# Minibinder variants against a limonene-1,2-epoxide hydrolase domain-containing protein

The target was a bacterial limonene-1,2-epoxide hydrolase domain-containing protein.

Target sequence: MSTENEQLVTDFCNAWSRKDVDEILSYLAEDCFYHNIPMKPCVGHDQIRKFIEPFLKGAQSASFDIIHTASSSHVVMNERVDYFVMGDKNLALPVMGVFEIQDGKIAAWRDYFDMATFNQQMA

Starting binder sequence: EFEDESPEEKQKVQDQFEDIMEDDLRETAEKGPTPDDNPEFMFWALIHMAMFGNKAFAKFLKSV

This is the structural model for those sequences.
């Protein structure tokens, strides 16, 4: 259970390097609760697509570089650095992610990060 | 790569960013003028400036 859940989340994170929005959404439950903690949450595939699609179209490259993964019960947590190249900016954002797994899909996804770091790197 | 896309495709992406920012500005106006309290707007604004340049962003701000 936990090893399968950890692999699901790892596969999900690696999918971001392919920048395929439909593939990324395929990991997420239909009513997935996606929350970048400094911002407002997105609920369901339609709202999540409206967030991630323009963001990924703006990225020349994307990579979620996982440093550590741990899991307990239906929850996976990872420490990672999210890399994006956007125009002349290079984002390397440290993130702690929490993923709640249900029926083989990610039902909730929360990313904890420092918004000031994002602002400073993108300024 | 986005930089190799046609001018039409680039404009469609720019329009998407500007629509998101317009919605965020509308919500902020309803709450009052506190720009430092709108992280969604800042998030998309910084990406817009990185992708389309400072002049394009300034033009957008004049249009709202």

All structures and binding changes described here were computed predictions, not experimental observations.

## The helix faces and the N-terminus

In round 1, the variant carrying E1G and M51L was predicted to associate with the target more readily than the starting design, and became the current lead. In the binder's N-terminal loop, G1 gave up the packing of E1 against target Q60. In helix 2, L51 kept the contact with target G58 and also reached M86. Leucine may have fitted this nonpolar patch better, but neither edit was tested alone.

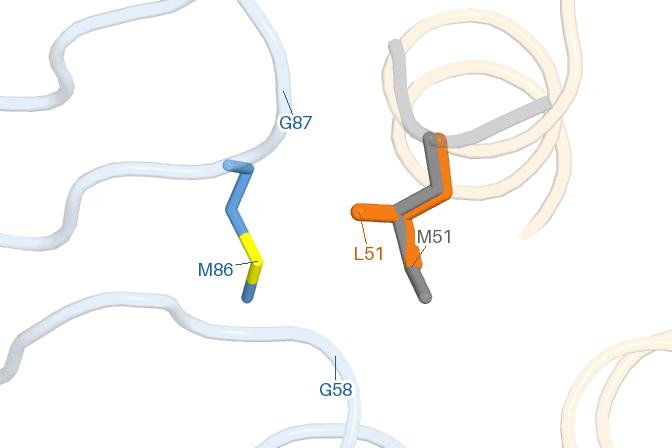
M51L beside target G58, M86 and G87, with the old side chain in gray, the new one in orange and target residues in blue. Dashes in these pictures mark polar contacts in a single prediction; the text counts only contacts that most of the models share.

Round 2 tested F17Q in helix 1, and predicted affinity fell far below that of the current lead. F17 had rested against target P54, whereas the variant could not be placed reliably on the target. Aromatic rings stack well on proline, and a polar amide was probably a poor substitute. F17 was retained.

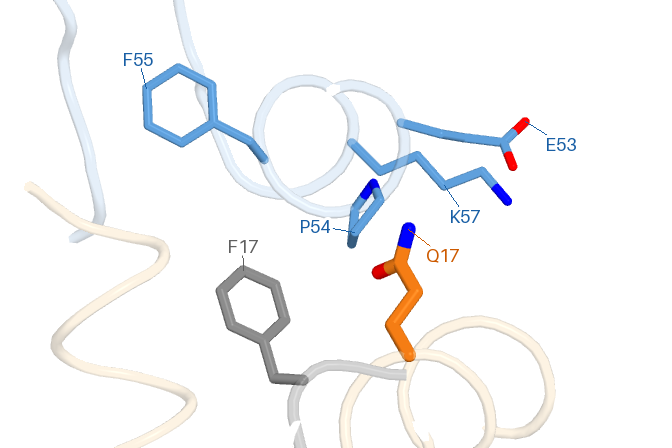
F17Q, overlaid on the earlier design's pose, near target E53, P54, F55 and K57.

When P39N was introduced into helix 2 in round 3, predicted affinity rose, and the edit was kept. Proline had only grazed target P38 and M115. Asparagine hydrogen-bonded to the P38 backbone and packed against M115, while binder D37 gained a salt bridge to target K40. A hydrogen-bond donor, which proline lacks, plausibly suited this target loop.

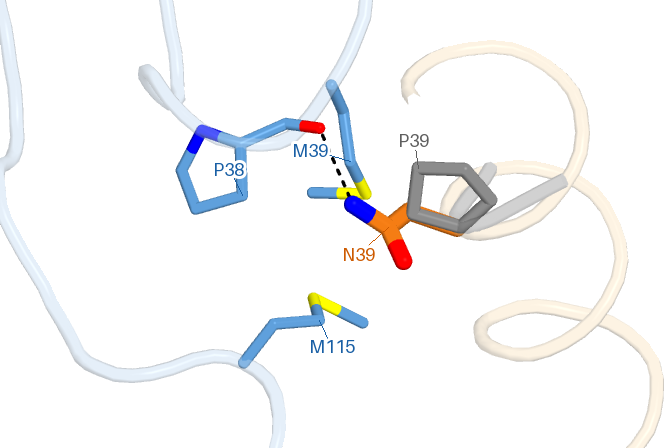
P39N beside target P38, M39 and M115.

The I20L edit of round 4 appeared to hurt modelled binding and was dropped. In helix 1, I20 had packed against target P54, but leucine only brushed P54 and K50. Since the two side chains are isomers, the position of the branch probably mattered for this fit.

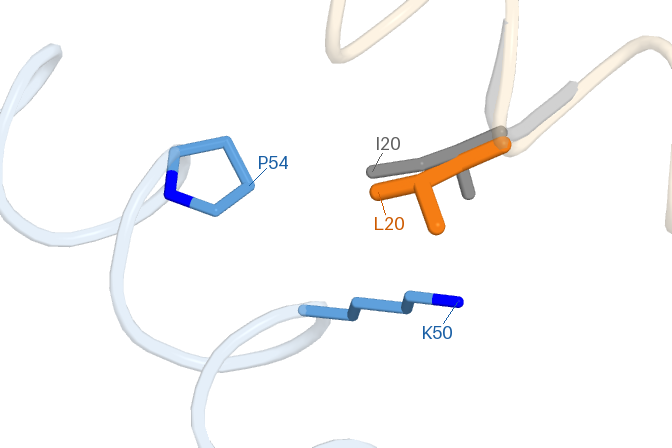
I20L beside target K50 and P54.

## Along helix 2

In round 5, the D36E variant was predicted to bind more readily than the current lead and replaced it. Both side chains lay against target M39, and binder E40 regained a contact with that methionine. Glutamate is longer than aspartate and generally better suited to a helix, but the contacts alone did not clearly explain the gain.

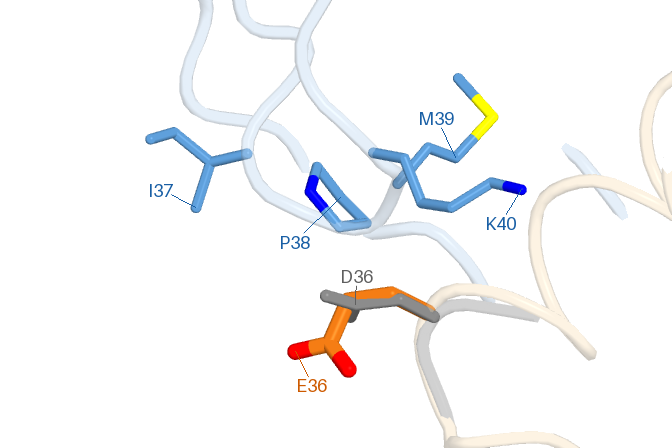
D36E beside target I37, P38, M39 and K40.

Round 6 examined A50G, which lowered predicted affinity and was not kept. Both residues made only glancing contact with the target stretch from M86 to K89, and glycine lost a faint contact with target M122. With so little change at the interface, the cost may have come from glycine's tendency to destabilize helices.

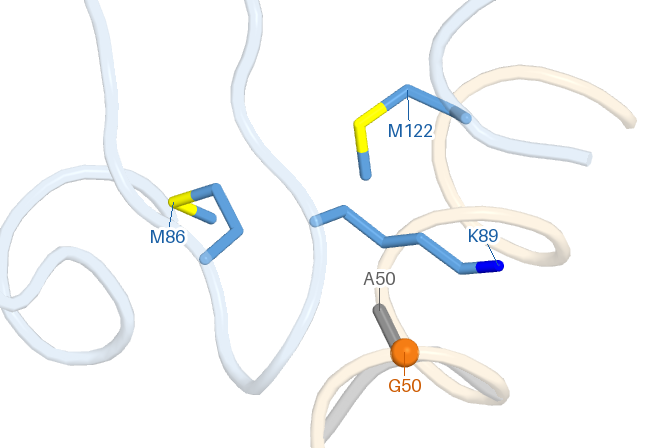
A50G beside target M86, K89 and M122.

When F43V was introduced in round 7, predicted affinity fell sharply. F43 had nestled among target M39, F51, F55 and F118, and no reliable binding pose emerged for the variant. Valine was presumably too short to fill this hydrophobic, largely aromatic site. The current lead kept F43.

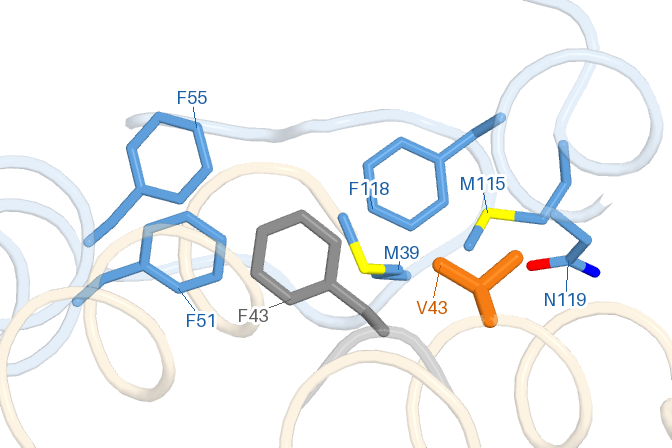
F43V, overlaid on the earlier design's pose, among target M39, F51, F55 and F118.

## The N-terminal loop and the surroundings of target K40

The E3Q edit of round 8 seemed to do little to modelled binding and was set aside. In the binder's loop, E3 had hydrogen-bonded to target Q60, whereas glutamine only skimmed Q60 and G87. Neither that bond nor the negative charge appeared to contribute much.

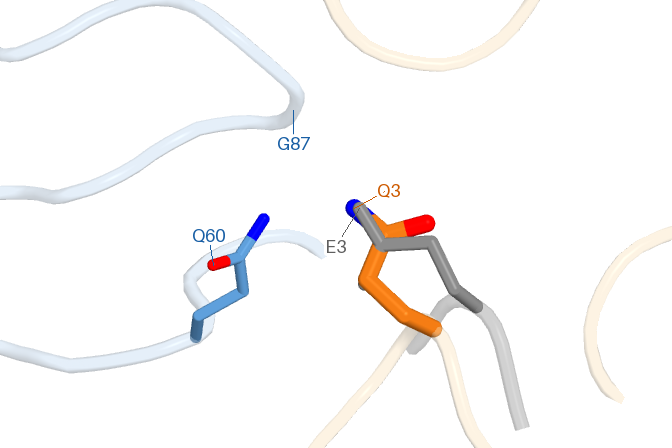
E3Q beside target Q60 and G87.

In round 9, the D37V variant was predicted to associate more readily and became the current lead. This helix 2 position exchanged a salt bridge with target K40 for packing against it. Binder E40 took over the salt bridge, giving up its own packing and backbone hydrogen bond with K40. Lysine has a long nonpolar stem, which valine may have covered while leaving the charged tip free to pair.

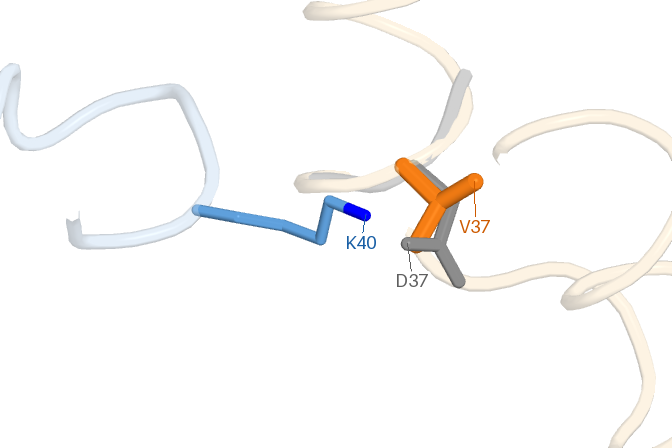
D37V beside target K40.

Round 10 tested E5L, which raised predicted affinity and was carried forward. E5 had made no lasting contact, and leucine touched target K57 only lightly. The larger change was at binder F2, which gained packing against K57 and hydrogen bonds from its backbone to target Q60 and the A59 backbone. Binder E3 lost its bond to Q60. Leucine may therefore have acted indirectly, by repositioning the loop.

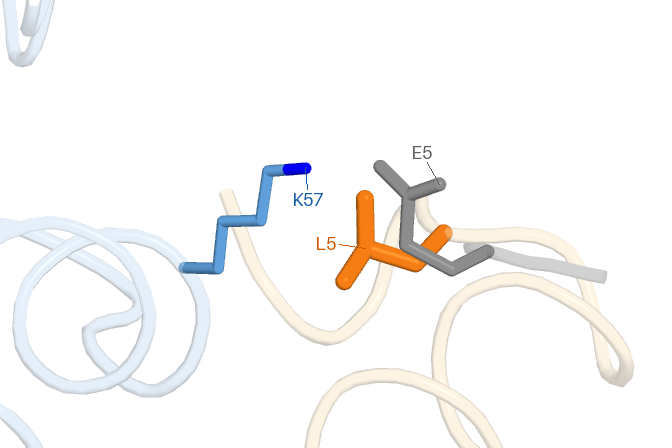
E5L beside target K57.

When G1L and E40D were introduced together in round 11, predicted affinity fell, and both were discarded. L1 packed against target Q60, but binder F2 lost the contacts gained in round 10. In helix 2, D40 lay against target M39 and K40 without forming the salt bridge, and elsewhere binder K12 came near the like-charged target K57. The decline could not be assigned to either edit alone.

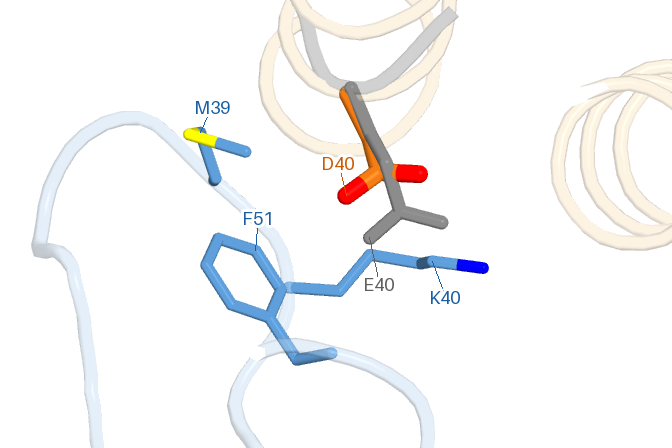
E40D beside target M39, K40 and F51.

The E36G edit of round 12 appeared to leave modelled binding about the same, and E36 stayed. Glutamate had packed against target M39 and K40, which glycine scarcely reached. That packing thus seemed dispensable, and the gain in round 5 may have owed more to removing aspartate than to adding glutamate.

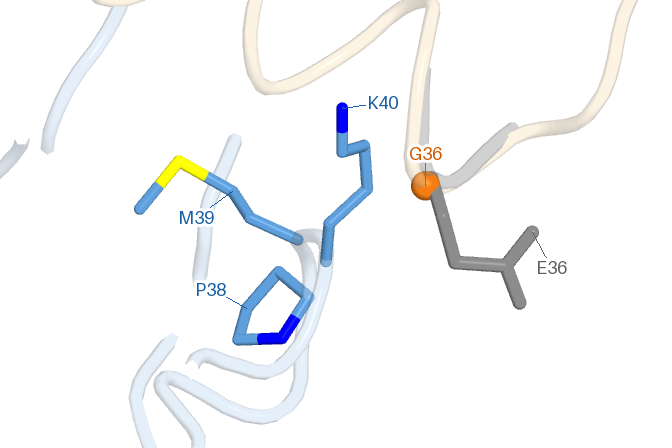
E36G beside target P38, M39 and K40.

In round 13, the E40Q variant was predicted to bind about as readily as the current lead and was not adopted. Glutamine kept the contact with target M39 and replaced the K40 salt bridge with packing and a hydrogen bond to the K40 backbone. Binder D24 also lost its salt bridge to that lysine. The neutral contacts may have offset the loss of the charged ones.

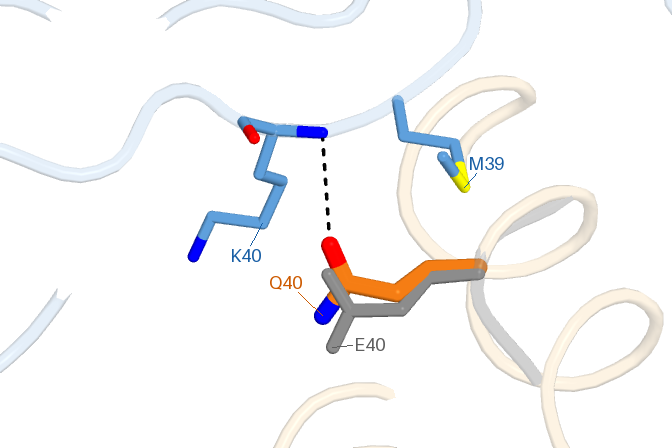
E40Q beside target M39 and K40.

## The edges of the hydrophobic patch

Round 14 examined L46P in helix 2, which neither raised nor lowered predicted affinity appreciably. Leucine had packed against target N119 and M122, and proline kept only M122. Binder F43 and I47 also lost contact with target M115 and M86, respectively. The contacts did not explain this tolerance, especially as proline usually disrupts helices. L46 was retained.

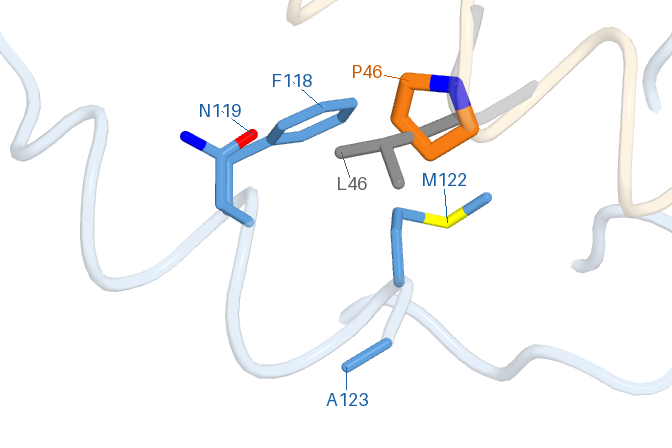
L46P beside target F118, N119, M122 and A123.

When L51F was introduced in round 15, predicted affinity dropped steeply, and the edit was rejected. Phenylalanine added target A59 to leucine's contacts with G58 and M86. However, binder F2 lost its packing against target K57 and its hydrogen bonds to A59 and Q60, bonding to the G58 backbone instead, and binder K12 again approached K57. The bulky ring may have crowded the N-terminal loop out of position.

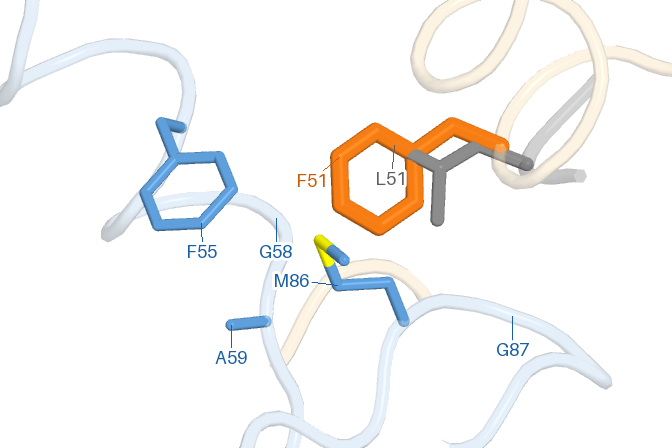
L51F beside target F55, G58, A59 and M86.

The Q16E edit of round 16 seemed to make little difference to modelled binding and was not kept. This helix 1 position still packed against target P54, but traded a hydrogen bond to E53 for a salt bridge to K57. Any benefit may have been cancelled as binder K12 neared K57 and binder D23 lost its salt bridge to target K50.

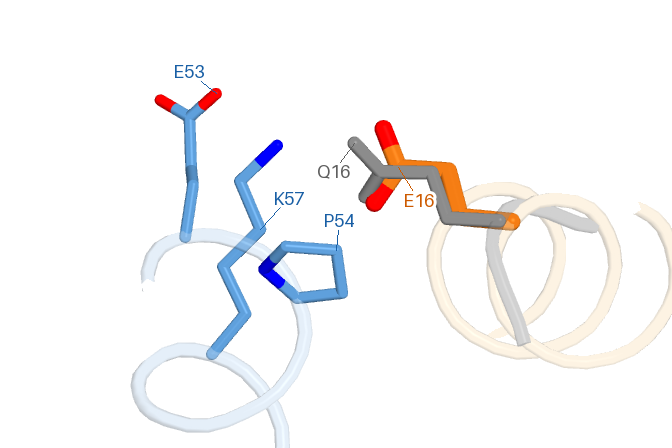
Q16E beside target E53, P54 and K57.

## The interface as a whole

The best design was the round 10 variant, which carried E1G, E5L, D36E, D37V, P39N and M51L. It was predicted to bind far better than the starting design, and its interface was modelled with confidence.

Final binder sequence: GFEDLSPEEKQKVQDQFEDIMEDDLRETAEKGPTPEVNNEFMFWALIHMALFGNKAFAKFLKSV

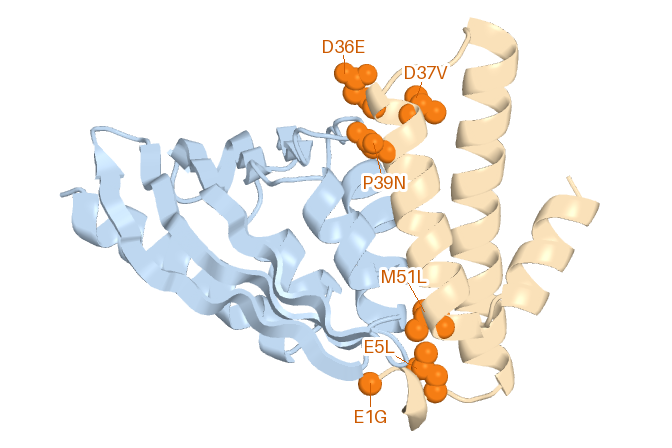
The final complex, with the target in pale blue, the binder in pale orange and side chains that differ from the start as orange spheres.

The predictions favored a closely fitted hydrophobic core. Binder position 43 called for a large aromatic side chain among target M39, F51, F55 and F118, and target P54 was best served by binder F17 and I20. Leucine suited position 51, against target G58 and M86. Binder W44 and I47 also lay in this core but were not varied.

Around the core, the predictions favored a hydrogen-bond donor at binder position 39 for the target P38 backbone, and a small nonpolar residue at 37 against target K40. They also favored leucine at 5, with the binder F2 backbone bonded to target A59 and Q60. Binder positions 3, 16, 36, 40 and 46 each tolerated a substitution, although aspartate at 36 fared worse than glutamate.

The predictions argued most strongly against a small residue at binder position 43, a polar one at 17 and an aromatic one at 51. They also disfavored leucine at 20, glycine at 50 and the pairing of G1L with E40D.